# A nanobody against a bacterial ferredoxin

The target is a bacterial ferredoxin: MNCNDNTAVFCDCKTTQTQEFCGNADDNIASNKKLSIELLAIDLSRCNRCIPTAKKLKKALEILRPVAQILGIELEYKETVVFSLEDAKEKALLSSPTIRINGHDTVQNVQESLCESCSSLTQNNIPIDCRDWYYKGKLYSYPPLPMLVEIILKALLNIDDLQPVSQKPLQELPANLMTYFENSLEKKSCG

The starting nanobody, numbered sequentially along its chain: EVQLVESGGGLVQPGGSLRLSCTTSTSSDDIFGMGWYRQAPGKQRELVASITDDGNTYYADSMKGRFTISRDNARNTVFLEMNNLTTEDTAVYYCNALLESEEGGPSDYWGQGTQVTVSS

Co-folded model of the target and the binder:
Amino acid sequence: MNCNDNTAVFCDCKTTQTQEFCGNADDNIASNKKLSIELLAIDLSRCNRCIPTAKKLKKALEILRPVAQILGIELEYKETVVFSLEDAKEKALLSSPTIRINGHDTVQNVQESLCESCSSLTQNNIPIDCRDWYYKGKLYSYPPLPMLVEIILKALLNIDDLQPVSQKPLQELPANLMTYFENSLEKKSCG
Amino acid sequence: EVQLVESGGGLVQPGGSLRLSCTTSTSSDDIFGMGWYRQAPGKQRELVASITDDGNTYYADSMKGRFTISRDNARNTVFLEMNNLTTEDTAVYYCNALLESEEGGPSDYWGQGTQVTVSS
């Protein structure tokens, strides 16, 4: 017997003549849907752009965690400090900070401006840029909370269309990041 | 109106210890990080240590092993434990906080400084 909306009490999706009537049963089965959010940054200890970005992102995730739980979507979050030129190429880092959801960069275009705190992490205070964030007609030095909530909520609602990807390593880094890693005061080699 | 209130400076003999503290009146939700800088006479201000709201610490190389930065449970007070002090640690020590400002960007705020003098 096919499961239908009128007789869900007798629905048995594992045994019988019908397979897909058990929408509620699918919701009650352990979900394998994951929304993986990753913050990639060249520094999370001193950078006045990256540190606020991390804090606002964690707040957005806290706000949306109950929603994700009801939707049966596991929220995963990690922070990745990119510590070498080779690491940056491998992770395809174009600008710091970068937010990825299921491997997709959340912002397609890169816009940057001088980041004095990251510049101070280099020998001789070489000018280093960090990512700017554009939202509703205004440019921000870190993403405002409404922007992050909107991005994550859209990803949750479109989870079935958001297939996980792995970025392909870059052959060359953007000049800004190459300059940073070639001149960083913090040597993080030793693979 | 942001205020940073520093305390704990003073005169100490070489090899001694001091504990600095700094409290901000700002809500912990608006604090991205806090830290300590110092400036000796005739020298540039330099970072000593910092701690982010998430607990990530950073120390200048010359302070590692001697100085420890920490914060209270409410995360609006930062402490600097300074051990094995030498005369080269004599400086004015400034509390710093990175806060969300009324203008929606991060801004550095500074205390007035507290004098630390290491002298035999």

Every structure and binding effect here is computed by a model rather than measured.

## CDR2 and its neighboring loops

We begin with S28G in CDR1 and Y58F in CDR2, a pair computed to be neutral. Position 28 hydrogen bonds to the target's K55 through its backbone, which glycine can still do. F58 keeps the tyrosine's packing on the target's R46 and adds S45 and L121, so the hydroxyl seems dispensable. The starting design remains the current lead.

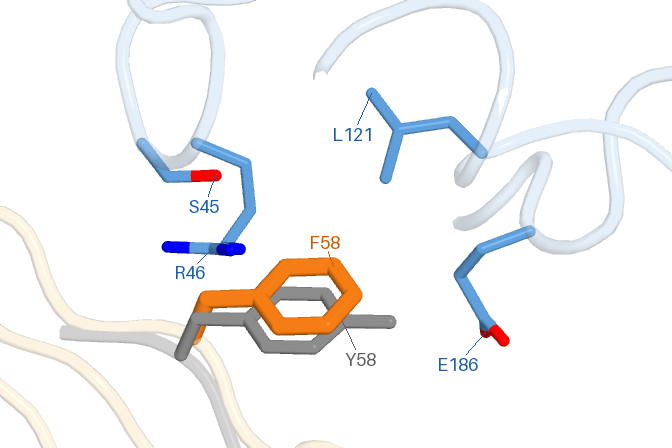
Y58F beside the target's S45, R46, L121 and E186, with the old side chain gray, the new one orange and target residues blue. Only one of the repeated predictions is pictured each time, with dashes for its possible hydrogen bonds; a bond that most other predictions lack is treated as absent in the text.

Next come D53H and D54E in CDR2, computed to be strongly unfavorable. The original aspartates form salt bridges with the target's K55 and K58, respectively. The variant has no reliable pose, so we cannot tell whether losing one charge or extending the other does the harm.

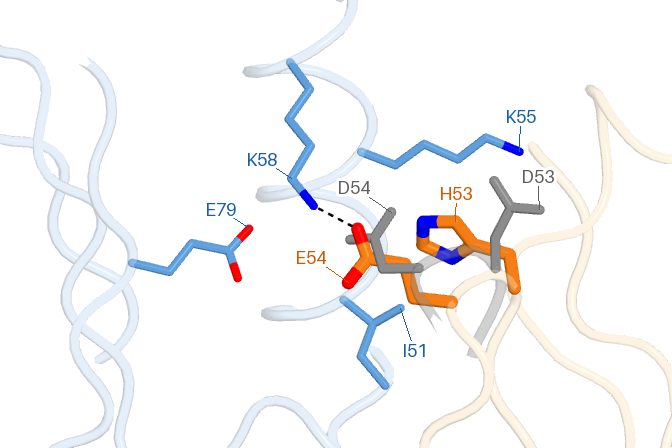
D53H and D54E with the target's I51, K55, K58 and E79.

Now take N56R in CDR2 with G104P in CDR3. Together they are computed to be favorable. N56 hydrogen bonds to the backbone of the target's L44, whereas arginine lies against L44 and S45 and forms a salt bridge with E79. That plausibly also offsets the repulsion between E79 and the binder's nearby D54.

Meanwhile, P104 trades glycine's hydrogen bond to the target's Y142 for packing on Y140 and a backbone-to-backbone bond with S141. Proline may also stiffen the loop. Either mutation could be responsible, and we carry both into the current lead.

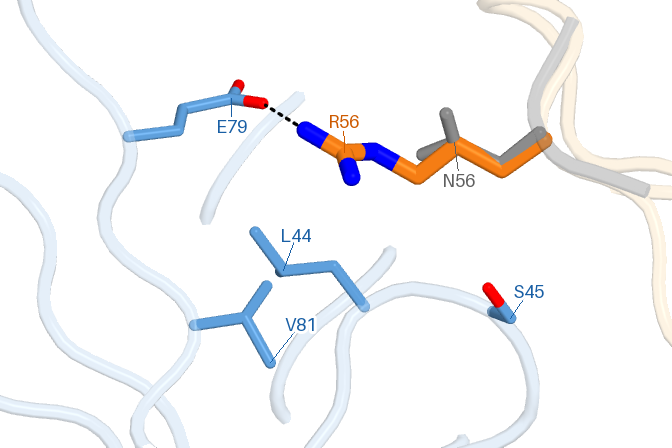
N56R with the target's L44, S45, E79 and V81.

Staying in CDR2, R56T with T57I is computed to be unfavorable. T56 loses the arginine's packing and its bridge to the target's E79, while I57 finds no lasting contact where threonine only grazed the surface. The binder shifts, and its S28 and I31 release the target's K55. We keep the current lead.

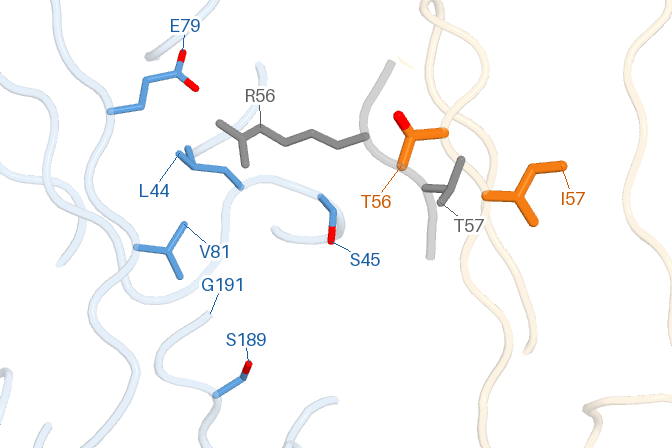
R56T and T57I with the target's L44, S45, E79, V81, S189 and G191.

For S28W in CDR1 and S50Q in CDR2, the computed effect is strongly unfavorable. Glutamine reaches further than serine, hydrogen bonding to the target's N48 and the backbone of R46. But the pose moves, and both W28 and the binder's I31 lose their bonds to the target's K55. New hydrogen bonds, you see, need not make up for a displaced interface.

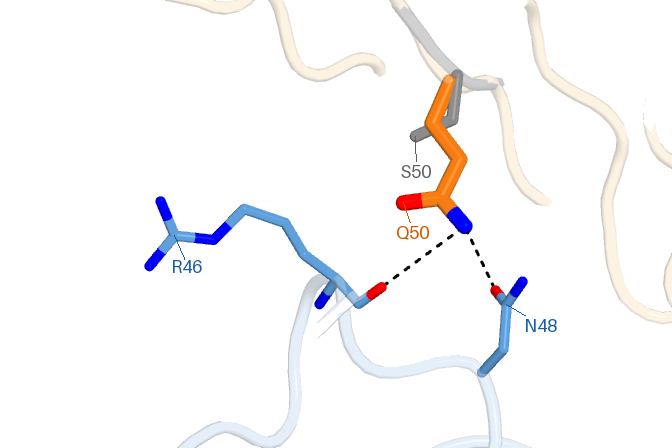
S50Q near the target's R46 and N48, with the old binder laid onto the new pose.

## The edges of CDR1 and CDR3

What about I31Y in CDR1 with L98H in CDR3? This variant is computed to be highly unfavorable. In the current lead, the I31 backbone bonds to the target's K55 and L98 rests against N48. The rings may fit poorly in these places, but without a dependable pose that remains a guess.

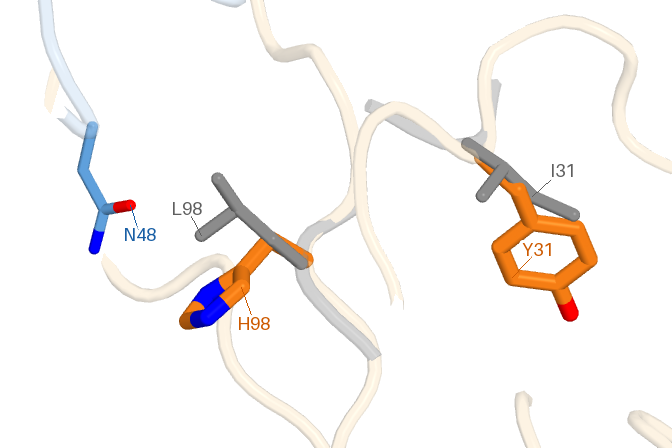
I31Y and L98H laid onto the earlier design's pose, with the target's N48.

S50T in CDR2 and E100D in CDR3 are computed to be strongly unfavorable together. D100 keeps the glutamate's salt bridge to the target's K56 and adds K59, while T50 loses serine's faint touch on S45 and R46. Again the binder shifts, and its S28 and I31 let go of the target's K55. Even chemically conservative mutations can move a pose.

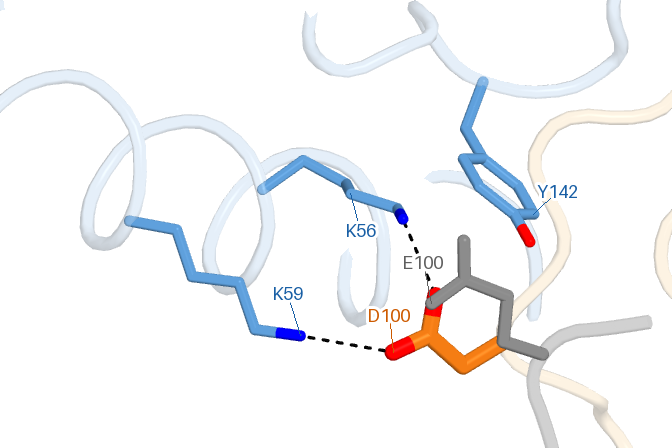
E100D with the target's K56, K59 and Y142.

Back in CDR2, we pair R56L with Y59N, and the computed result is very unfavorable. Leucine still touches the target's S45 but loses L44 and cannot pair with E79. Position 59 has no lasting contact before or after, and the binder slides as in the previous variant. Both replacements of R56 fit a role for its charge and reach, though neither comes alone.

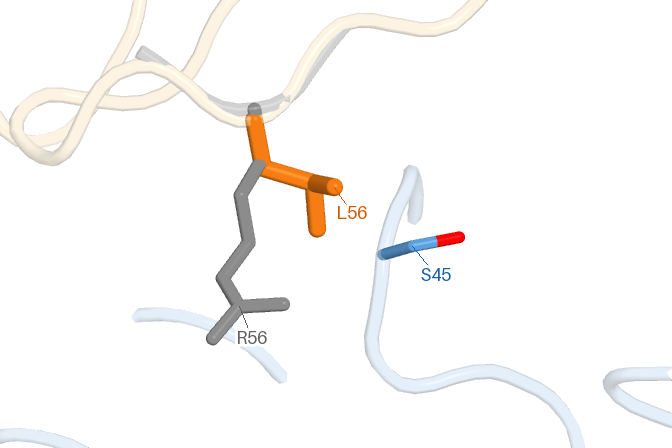
R56L by the target's S45, with the old binder laid onto the new pose.

D29E in CDR1 with P106G in CDR3 is computed to be strongly unfavorable. Position 29 goes from brushing the target's K55 to making a backbone bond with it, while the binder's S28 loses its own. G106 gives up proline's packing on the target's P52 and Y142, and the binder's P104 loses its backbone pairing with S141. A looser CDR3 is a plausible explanation.

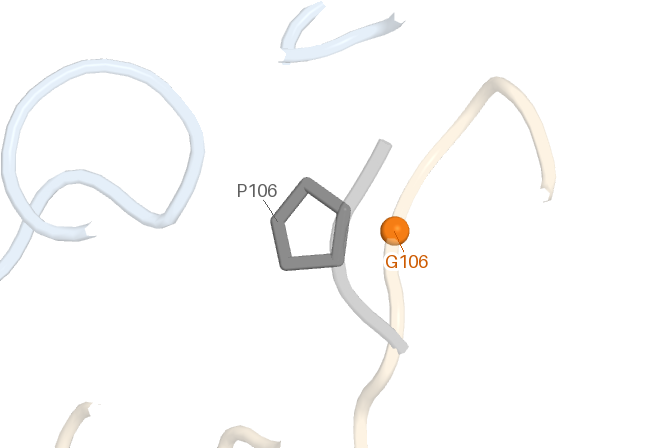
P106G with the old binder laid onto the new pose and no target residue near enough to draw.

## CDR3 and the aromatic contacts

Here is a single mutation in CDR3, G105T, and it is computed to be favorable. Glycine only skims the target's S141 and Y142, while threonine packs against S141. The binder's P104 gains a further backbone bond to S141, and its S50 regains a hydrogen bond to the target's R46. A small branched side chain probably fills space and steadies the loop. This becomes the current lead.

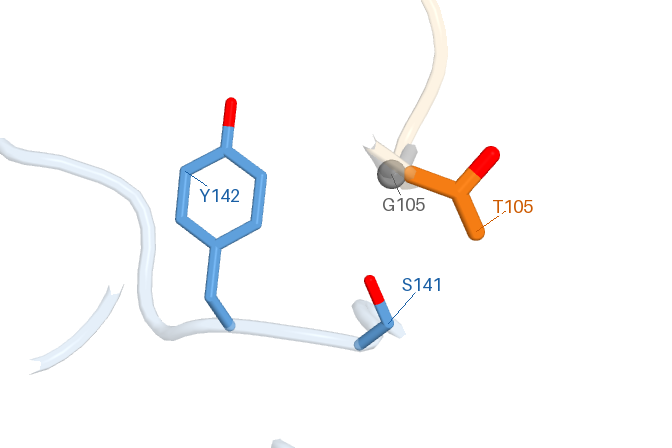
G105T beside the target's S141 and Y142.

L98Y, also alone in CDR3, is computed to be strongly unfavorable. Tyrosine keeps leucine's packing on the target's N48, bonds to its backbone and reaches P52. Yet the pose shifts, and the binder's S50 loses the target's R46. Together with the histidine variant, this suggests that position 98 accommodates a ring poorly.

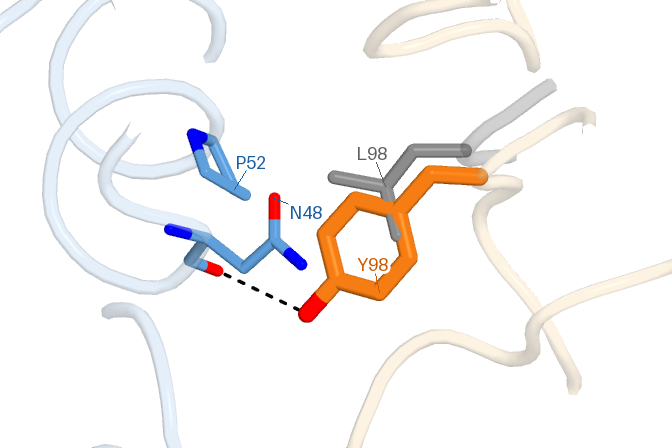
L98Y with the target's N48 and P52.

With Y58L in CDR2 and T105N in CDR3, the computed effect is very unfavorable. N105 retains threonine's packing on the target's S141 and adds hydrogen bonds to it. L58, however, keeps only R46 of the tyrosine's partners, losing L121, and the binder's L47 and S50 lose R46. Since phenylalanine was tolerated at 58, the ring may matter, although N105 could share the blame.

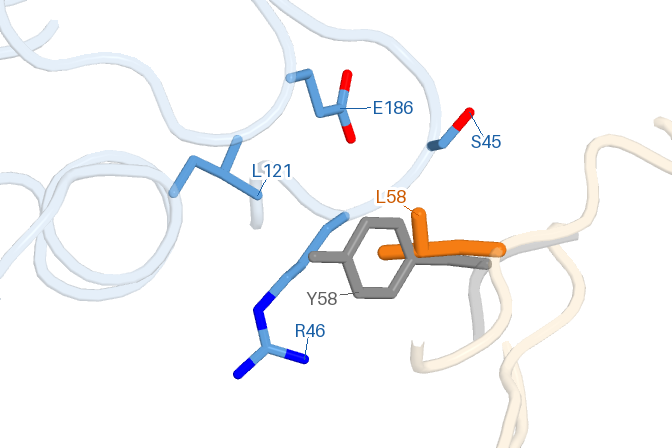
Y58L with the target's S45, R46, L121 and E186.

Turning to CDR1, D30E with F32W is computed to make little difference. E30 just brushes the target's K55, where aspartate had no lasting contact. W32 keeps the target's P52 and K55 but loses K56 and Y142. The pose shifts, and new contacts from the binder's framework Y37 to the target's R46 and S120 may compensate. The current lead stays.

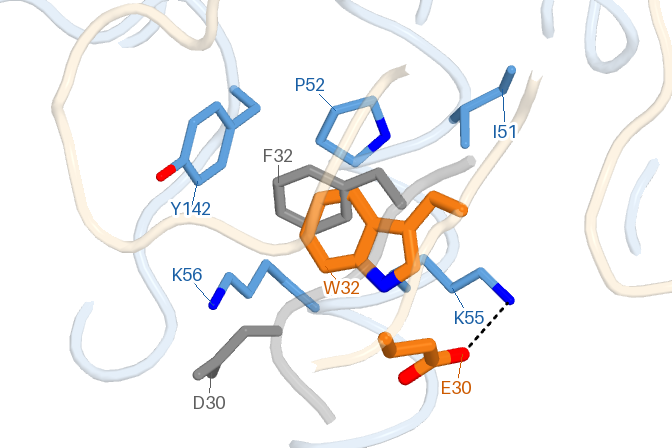
D30E and F32W with the target's I51, P52, K55, K56 and Y142.

## Around the target's K55 helix

Now consider D53F in CDR2 with S101T in CDR3, a combination computed to be favorable. D53 packs against the target's K55 and forms a salt bridge with it. Phenylalanine gives up that bridge but spreads across I51, A54, K55 and K58. Remember that lysine has a long hydrocarbon stem, which makes a good surface for a ring.

Position 101 only grazes the target's Y142 either way, so F53 is the likelier contributor, though it is not tested alone. The earlier H53 was more polar and came with D54E. Both new mutations join the current lead.

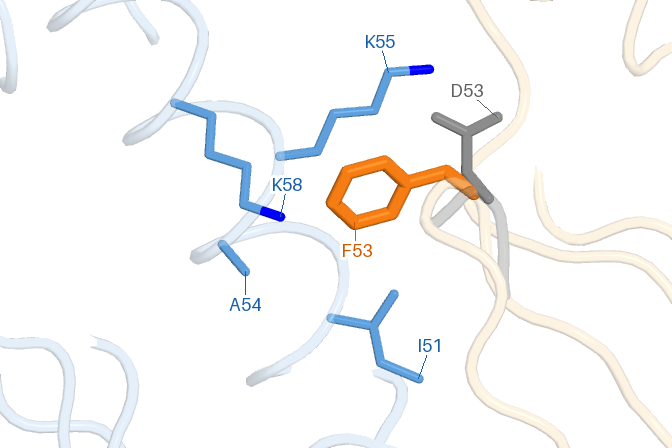
D53F against the target's I51, A54, K55 and K58.

F32W in CDR1, this time with E100Y in CDR3, is computed to be strongly unfavorable. Y100 lies on the target's K55 and K56 but forfeits the salt bridge to K56. W32 keeps P52 and trades K55, K56 and Y142 for N48 and I51, while the binder's L98 loses N48. Tryptophan was tolerated before, so the missing charge is suspect, as is crowding among the new rings and F53.

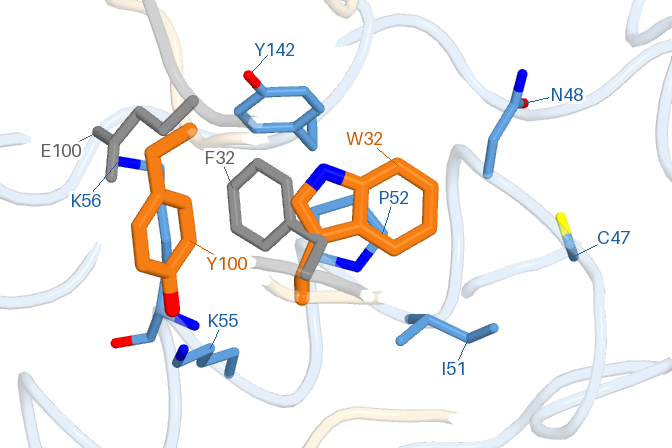
F32W and E100Y with the target's N48, I51, P52, K55, K56 and Y142.

On its own, F32K in CDR1 is computed to be highly unfavorable. Phenylalanine nestles among the target's P52, K55, K56 and Y142, and the lysine variant yields no trustworthy pose. It presumably loses that packing while bringing a positive charge close to the target's lysines.

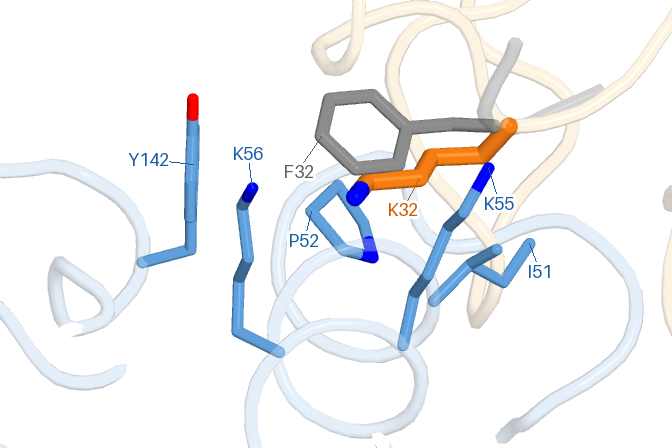
F32K laid onto the earlier design's pose, with the target's I51, P52, K55, K56 and Y142.

T57M in CDR2 is computed to be neutral. Both side chains make only glancing contact with the target's S45, so the extra length seems to find little to do. We keep threonine.

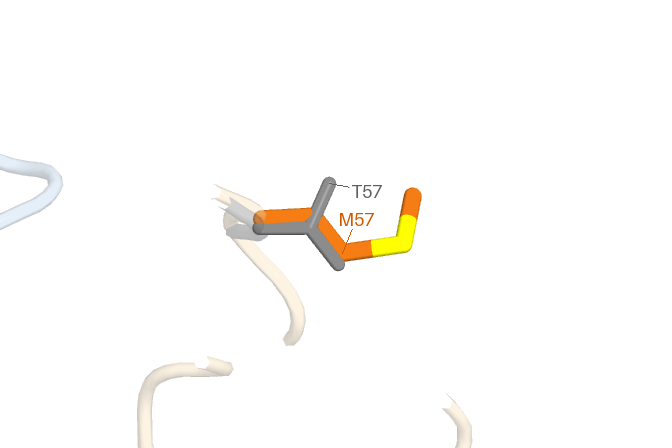
T57M, with no target residue near enough to draw.

For D29Q and I31Q in CDR1, the computed outcome is strongly unfavorable. In the current lead both positions bond to the target's K55 through their backbones, and the variant has no reliable pose. Glutamine could make the same bonds, so the contacts do not explain this result, though a change in loop shape might.

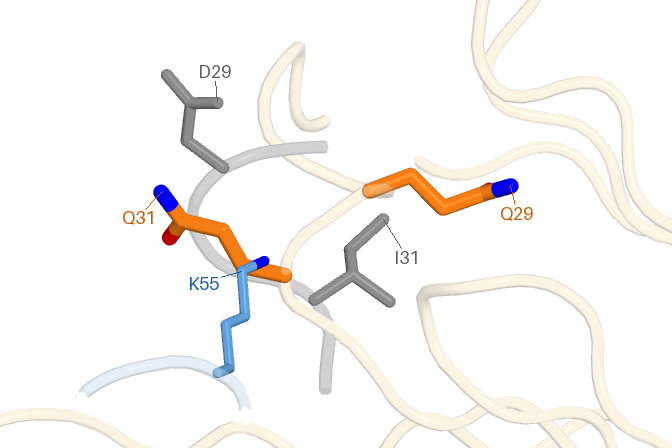
D29Q and I31Q laid onto the earlier design's pose, with the target's K55.

## What this target wants

The best design carries D53F, N56R, S101T, G104P and G105T. It has a confidently modelled interface and is predicted to bind far better than the starting nanobody.

Its sequence is: EVQLVESGGGLVQPGGSLRLSCTTSTSSDDIFGMGWYRQAPGKQRELVASITFDGRTYYADSMKGRFTISRDNARNTVFLEMNNLTTEDTAVYYCNALLETEEPTPSDYWGQGTQVTVSS

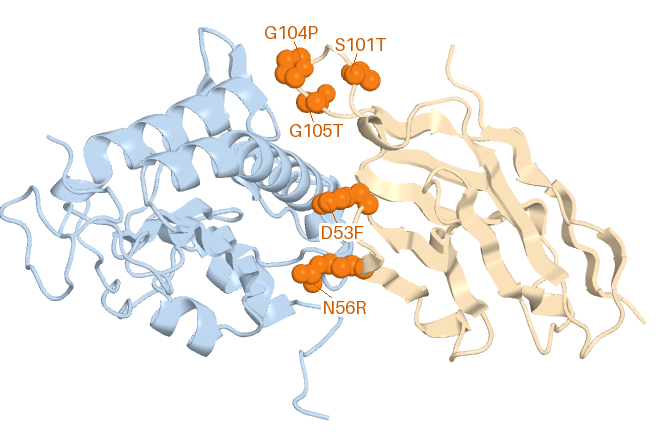
The final complex, with the target pale blue, the binder pale orange and side chains that differ from the start as orange spheres.

So what do the predictions favor? On the target's K55 helix, they favor aromatic packing from the binder's F32 and F53, with backbone hydrogen bonds to K55 from positions 28, 29 and 31. Around that patch, they favor complementary charges: the binder's D54 for the target's K58, E100 for K56, and R56 for E79.

At the target's R46, the preferred arrangement has an aromatic ring at binder position 58 and a small serine at 50, supported by framework Y37 and L47. Leucine at 98 suits the target's N48. Along the target's Y140 to Y142, the predictions favor a compact, probably stiff stretch of P104, T105 and P106.

The clearest things to avoid are lysine at binder position 32 and tyrosine at 98. Paired mutations also caution against replacing R56, I31 or P106, or enlarging S50. Above all, the predictions favor added contacts that preserve the existing pose, since no variant that shifts it comes out ahead.